# Nanobody replacements against a cyclic nucleotide-binding domain

The starting design is a 122-residue nanobody modelled against a largely helical surface of a cyclic nucleotide-binding domain-containing protein from Alphaproteobacteria. All structures and binding effects here are computed predictions, not experimental measurements.

Target sequence: MIPADLAARALALGVHPPFDRLSAAELLLVARYFRRRVHAPGEIVLPAGQVAERLMVVMDGTALVADGPASSVFDAASTLFGLPIRADYRAGPDGAEILSLARPHLFTLARECPDFIVGFLSFEAGSA

Starting design: QVQLQESGGGLVQPGGSLRLSCAASGFTIDDYVMSWVRQAPGEGREWVSRINPGDGRTYYADSVKGRFTIARDNVKNTLYLLMDSLKSDDTAVYYCARLNIDFDRERASFYWGQGTQVTVSS

Folding the sequences together gives this model.
């Protein structure tokens, strides 16, 4: 029996690139590593200047970076390539529900589900 | 030892075309994500295009979409970038790159070639 909240999390993740590249079995595997948190409007989600320790996926509400909208999946360049976050990520005016994945689990997932990591390459850091 | 050697750069007028090549040795290019990345004078590196292992699905930056084509020849172990409708903004050193994932350090990175200069000038 698959827990109902795990199944719901897997379905919700599966609509977000690159998680849309994963099979149902792979989504269930990855979904157990995510932590859910609700952020108040304007709350800092990832502060600038540090390397991101967690990959963020916006499930509801919005996120902002600098003066504009953030991607629903962030900060992939920082989490994968170890680059400092360039600007604060904040929850939008209606807050944000965020699923987050710790960097060790991101790389465990990359080893176990190789097609997953390929999906992040459009986020690769061309910064230097 | 992994080696990437770019060639085919040069001086070209706006609207012209070039074909860049990247000869790879020490690994099989079909097994890795391969990319083209460019660096204009005084700027950071900008991702241009990539091709996935196996299925060969291709991706392009918006700035080059419809003008550039990435391709690979698995027999020659060589990556290509076909550049059409070149603009002065395309002036840069173009690098061939292989994605490397270091699972122990939990870090992705690229192995880079030496680069080949493309200059678009009238």
């Amino acid at each position: 029996m698959i827990p109902a909240d795990l199944a719901a999390r897997a379905l919700a993740l599966g609509v977000h690139p690159p998680f849309d590249r994963l099979s149902a079995a792979e989504l269930l595997l990855v979904a157990r590593y995510f932590r859910r948190r609700v952020h108040a409007p304007g709350e800092i989600v990832l502060p600038a200047g540090q390397v991101a320790e967690r990959l963020m996926v916006v499930m509801d509400g919005t996120a902002l970076v600098a003066d504009g909208p953030a991607s629903s999946v962030f900060d992939a360049a920082s989490t994968l390539f170890g680059l400092p976050i360039r600007a604060d990520y904040r929850a939008g005016p209606d807050g944000a529900e965020i699923l987050s994945l710790a960097r060790p689990h991101l790389f465990t997932l990359a080893r176990e589900c190789p097609d997953f990591i390929v999906g992040f390459l459009s986020f690769e850091a061309g910064s230097a | 030892q992994v080696q990437l050697q770019e060639s085919g750069g040069g001086l070209v007028q706006p609207g012209g075309s070039l074909r860049l090549s990247c000869a790879a040795s020490g690994f099989t290019i079909d097994d890795y994500v391969m990319s083209w990345v460019r660096q204009a004078p005084g700027e950071g590196r900008e991702w241009v295009s990539r091709i996935n292992p196996g299925d060969g699905r291709t991706y392009y930056a918006d700035s080059v979409k419809g003008r550039f084509t990435i391709a690979r020849d698995n027999v020659k172990n060589t990556l290509y970038l076909l550049m059409d409708s070149l603009k002065s903004d395309d002036t840069a050193v173009y690098y061939c790159a292989r994605l490397n994932i270091d699972f122990d350090r939990e870090r992705a990175s690229f192995y880079w070639g030496q680069g080949t200069q493309v200059t678009v000038s009238s």

Numbering runs sequentially along each chain and follows no antibody scheme. The binder's CDR3 lies across the target's hydrophobic L80, F81, F107, I117 and L121. CDR1 touches target V118, while CDR2 hydrogen-bonds to that residue's backbone and to target R21. Each mutant is built from, and compared with, the working design, meaning the best so far.

## F to D at position 110

Binder F110, in CDR3, rests against target F81. The predicted outcome of replacing it with aspartate is a loss of affinity. The mutant has no reliable pose, plausibly because a charge is a poor partner for an aromatic face.

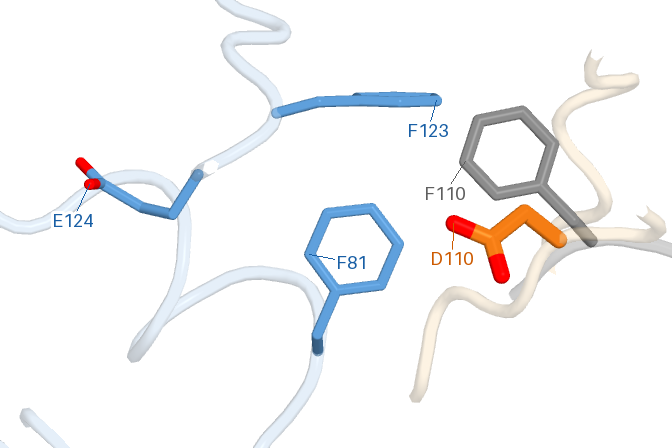
F to D at position 110, with the old side chain gray, the new one orange and target F81, F123 and E124 blue. These views use one predicted model apiece and draw its polar contacts as dashes; some don't hold up in repeat predictions, and the text doesn't count them.

## F to G at position 110

This replacement removes the same ring from beside target F81. Carrying glycine, the binder is predicted to bind more weakly than the working design. Its placement is again uncertain. Glycine adds no charge, so the missing ring may explain both results, and F110 stays.

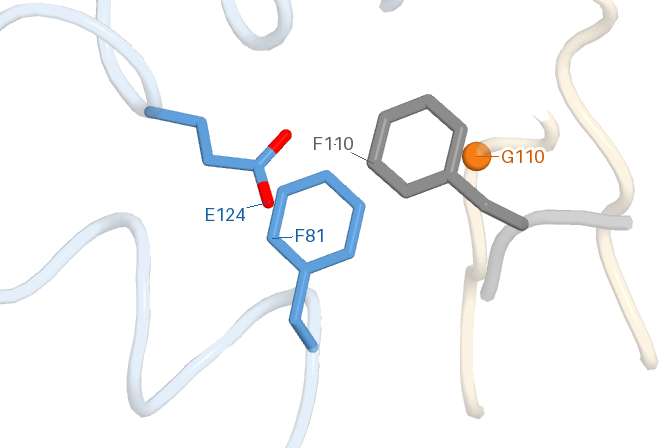
F to G at position 110, near target F81 and E124.

## N to T at position 52, E to W at position 106

Binder N52, in CDR2, grazes target V118, and E106, in CDR3, lies against target P104 and F107. In our computational screen, the pair is predicted to strengthen binding, and this mutant becomes the working design.

W106 keeps both neighbours and adds a hydrogen bond from its backbone to target R103, while T52 brushes target D115 and V118. The pose shifts: binder R57 forms a salt bridge with target D115, binder Y59 reaches target V118, and binder R50 hydrogen-bonds to the backbone of target L121. These contacts may explain the gain, but neither replacement can be credited alone.

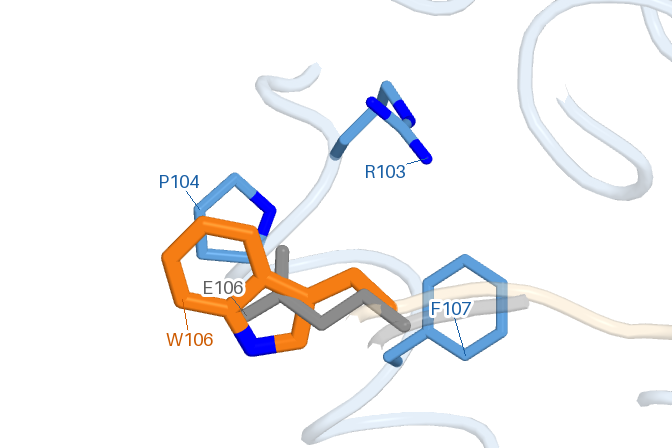
E to W at position 106, with target R103, P104 and F107.

## S to I at position 109

Binder S109, in CDR3, makes only glancing contact with target F81. The predicted outcome with isoleucine is a large loss of affinity, so serine stays. No dependable pose emerges. A bulky, branched side chain may disturb the loop's shape.

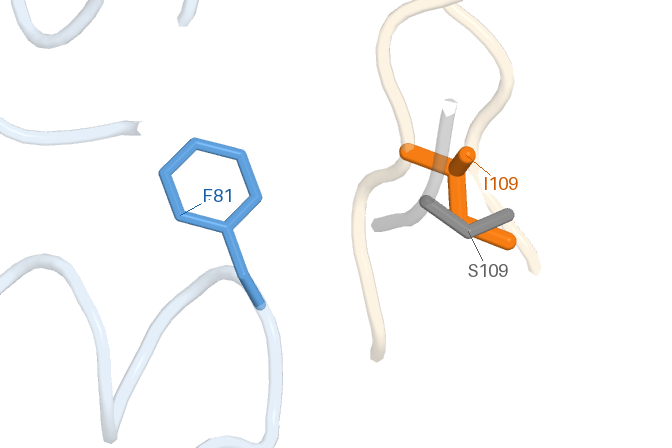
S to I at position 109, beside target F81.

## R to K at position 50

Binder R50, in CDR2, leans on target L121 and hydrogen-bonds to its backbone. With lysine, the modelled binding strength roughly matches that of the working design, which keeps arginine.

K50 still touches target L121 but bonds to the backbone of target V118, and binder V33 gains contact with target L121. Either long, positive side chain seems able to find a backbone partner here.

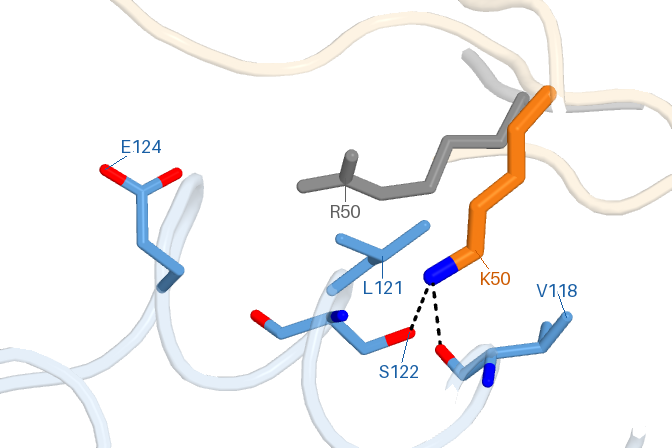
R to K at position 50, with target V118, L121, S122 and E124.

## T to W at position 52, A to V at position 108

Binder T52 skims target D115 and V118. Binder A108, in CDR3, touches target F81 and shares a backbone hydrogen bond with target L80. Together the replacements are predicted to weaken binding, and neither is kept.

W52 meets target P114 and V118, while V108 retains the bond and contacts target L80, F81 and F107. Binder Y59 loses its packing against target R21. Tryptophan may nudge CDR2 out of place, though the two effects cannot be separated.

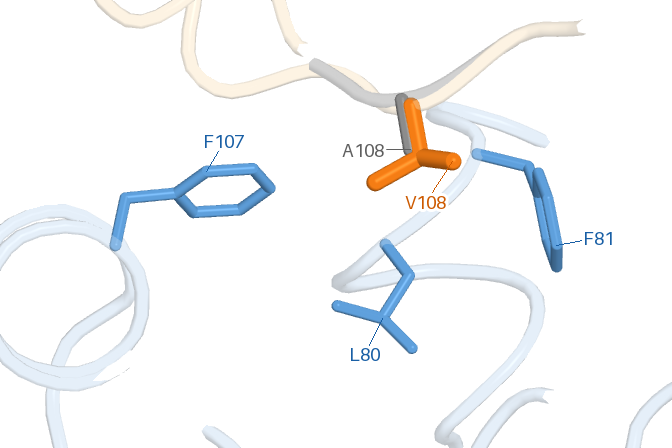
A to V at position 108, with target L80, F81 and F107.

## Y to W at position 59, S to V at position 109

Binder Y59, in CDR2, hydrogen-bonds to target R21 and lies against it and V118. Binder S109 grazes target F81. The predicted outcome is a large loss of affinity, and the working design stands.

The mutant cannot be placed reliably. Tryptophan lacks tyrosine's hydroxyl, and valine branches like the isoleucine tried at 109, so either could be responsible.

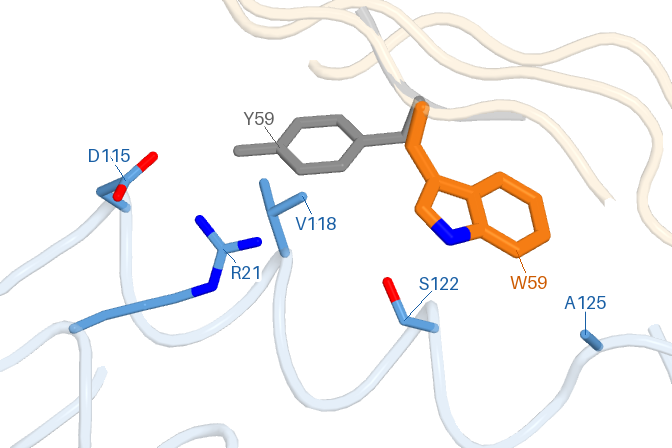
Y to W at position 59, laid onto the earlier design's pose, with target R21, D115 and V118.

## V to I at position 33, W to P at position 106, A to F at position 108

Binder V33, in CDR1, touches target V118. Binder W106 contacts target R103, P104 and F107, and binder A108 meets target L80 and F81. Carrying all three replacements, the binder is predicted to bind more strongly and becomes the working design.

F108 keeps the backbone bond and nestles among target L80, F81, L106, F107, A110 and I117. I33 spans target P114, I117 and V118, while P106 retains target F107 and the bond to R103. Binder R57 gains a salt bridge with target E26, binder R45 and W112 reach target A128, and binder R107 no longer sits near the like charge of target R103. Fuller hydrophobic packing probably contributes.

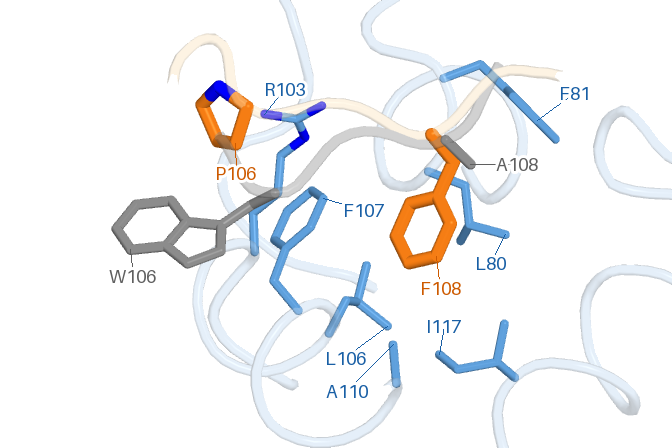
A to F at position 108 and W to P at position 106, with target L80, F81, R103, L106, F107, A110 and I117.

## P to W at position 106

Binder P106 rests on target F107, with its backbone bonded to target R103. Restoring tryptophan is predicted to weaken binding, so proline stays.

W106 keeps those contacts and regains target P104, but binder R45, R107 and F110 lose their packing with target A128, F81 and L121, respectively. Proline's rigidity may position the loop better than the larger ring does.

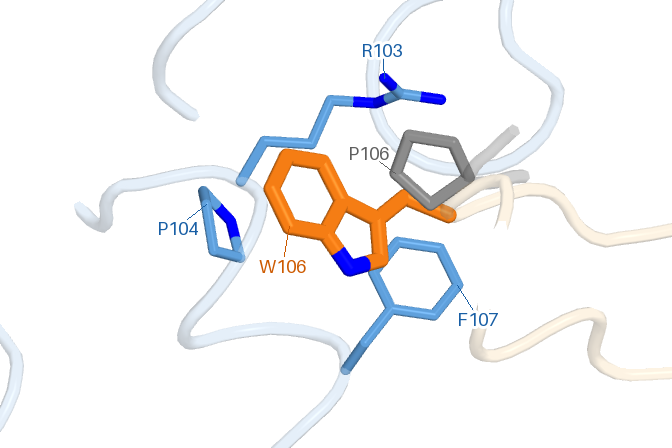
P to W at position 106, with target R103, P104 and F107.

## T to Y at position 52, P to Q at position 106, F to L at position 110

Binder T52 now lies against target D115, P106 against target F107 and R103, and F110 against target F81 and L121. The predicted outcome is a large loss of affinity, and all three replacements are dropped.

There is no trustworthy pose to interpret. Crowding at 52, a looser loop at 106 and the lost ring at 110 are all possible causes.

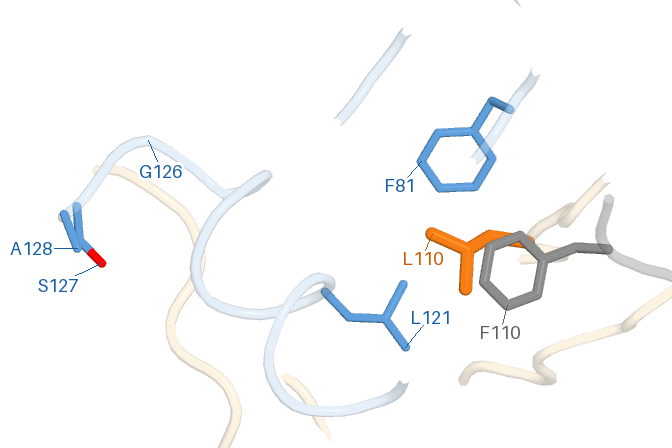
F to L at position 110, with target F81, L121 and G126 to A128.

## I to T at position 33, Y to F at position 59, L to V at position 99

Binder I33 covers target P114, I117 and V118. Binder Y59 touches target R21, D115 and V118, hydrogen-bonding to D115, and binder L99, in CDR3, meets target L121. With these replacements, the modelled interaction is far weaker than the working design's, so none is kept.

T33 has no lasting target contact, F59 keeps its packing without the hydrogen bond, and V99 still reaches target L121. Binder R45 and W112 leave target A128. The lost packing at 33 and the missing hydroxyl at 59 are plausible contributors.

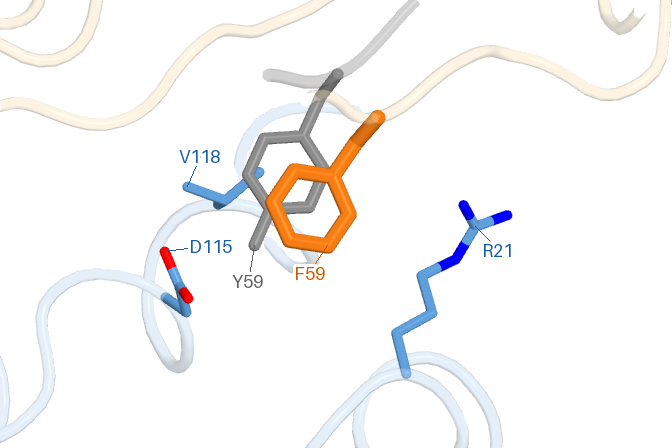
Y to F at position 59, with target R21, D115 and V118.

## L to V at position 99, R to L at position 107

In CDR3, binder L99 touches target L121 and binder R107 touches target F81. In our computational screen, this pair is predicted to weaken binding greatly and is set aside. Without a reliable pose, contacts cannot explain the loss.

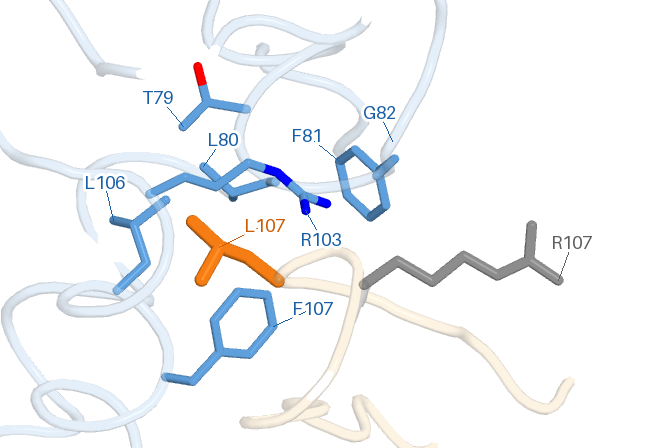
R to L at position 107, laid onto the earlier design's pose, with target L80, F81, G82 and R103.

## R to M at position 107, F to V at position 108

Binder R107 lies on target F81, and binder F108 occupies the hydrophobic patch between target L80 and I117. The predicted outcome is a loss of affinity, leaving the working design unchanged.

M107 still meets target F81. V108 keeps the backbone bond but no longer reaches target L106, A110 or I117. Binder I33, R57 and F110 also lose target I117, E26 and L121, respectively. An underfilled patch is a likely cause, though methionine may contribute.

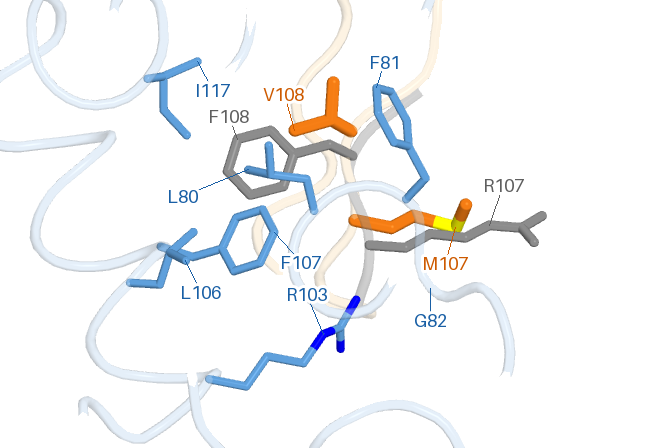
F to V at position 108 and R to M at position 107, with target L80, F81, L106, F107 and I117.

## I to L at position 29

Binder I29, in CDR1, has no persistent contact with the target. Carrying leucine, the binder is expected to bind more strongly, and it becomes the working design.

L29 makes no steady contact either, but hydrogen bonds appear from binder T52 to target D115, from binder R57 to the backbone of target R21, and from the backbone of binder T58 to R21. Binder R45 loses target A128. The effect seems indirect, perhaps through internal repacking that settles CDR2.

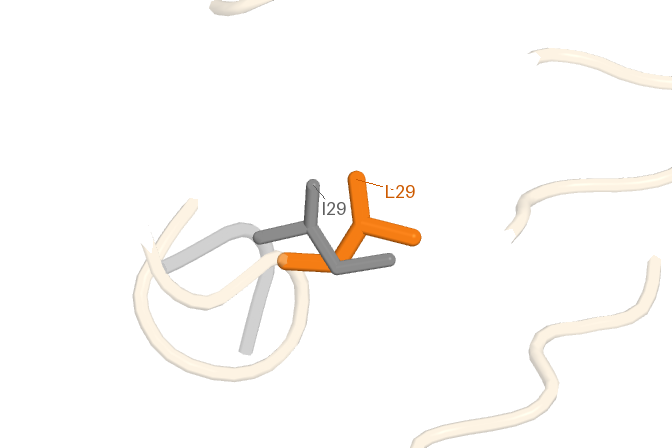
I to L at position 29, with no target residue close enough to draw.

## I to V at position 33

Binder I33 sits against target P114, I117 and V118. Returning to valine is predicted to weaken binding greatly, so isoleucine stays.

V33 reaches only target V118. Binder T58 loses its bond to target R21, and binder I101 loses target A110. Isoleucine's extra carbon apparently bridges this patch and helps seat the other loops.

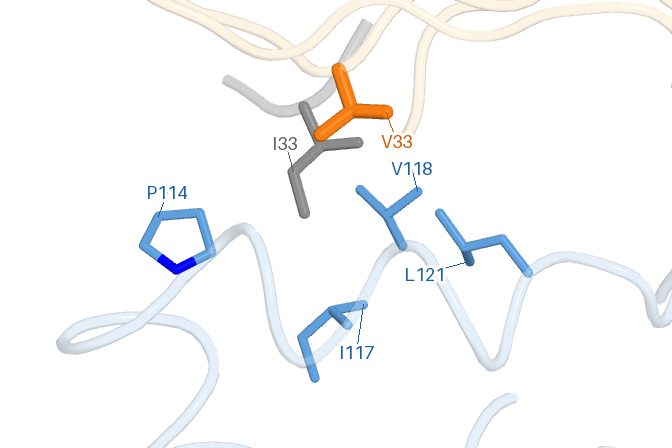
I to V at position 33, with target P114, I117, V118 and L121.

## The final design and what the target wants

The best design overall carries L29, I33, T52, P106 and F108. It is predicted to bind far better than the start, with a confidently modelled interface.

Final sequence: QVQLQESGGGLVQPGGSLRLSCAASGFTLDDYIMSWVRQAPGEGREWVSRITPGDGRTYYADSVKGRFTIARDNVKNTLYLLMDSLKSDDTAVYYCARLNIDFDRPRFSFYWGQGTQVTVSS

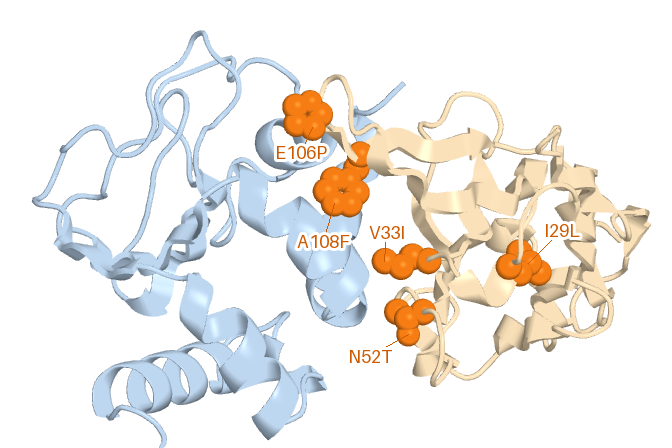
The whole final complex, with the target pale blue, the binder pale orange and side chains that differ from the start as orange spheres.

The predictions favor hydrophobic side chains that reach fully across the target's helical face: isoleucine at binder position 33 over target P114, I117 and V118, and phenylalanine at 110 against target F81. Phenylalanine at 108 appears to suit the patch around target L80 and F107, although it is never tested alone. Proline is preferred to tryptophan at 106, and leucine to isoleucine at 29, possibly for their effects on loop shape.

At the polar edge, the favored design uses hydroxyls at binder positions 52 and 59 and arginine at 57 to engage target R21, E26 and D115. Either arginine or lysine serves at 50.

The predictions argue against shrinking binder I33, removing the ring at 110, or placing a branched hydrophobic residue at 109. Large aromatics at 52, valine at 99 or 108, and replacements of binder Y59 or R107 also fare poorly, but only combined mutants test them, so those cautions are less certain.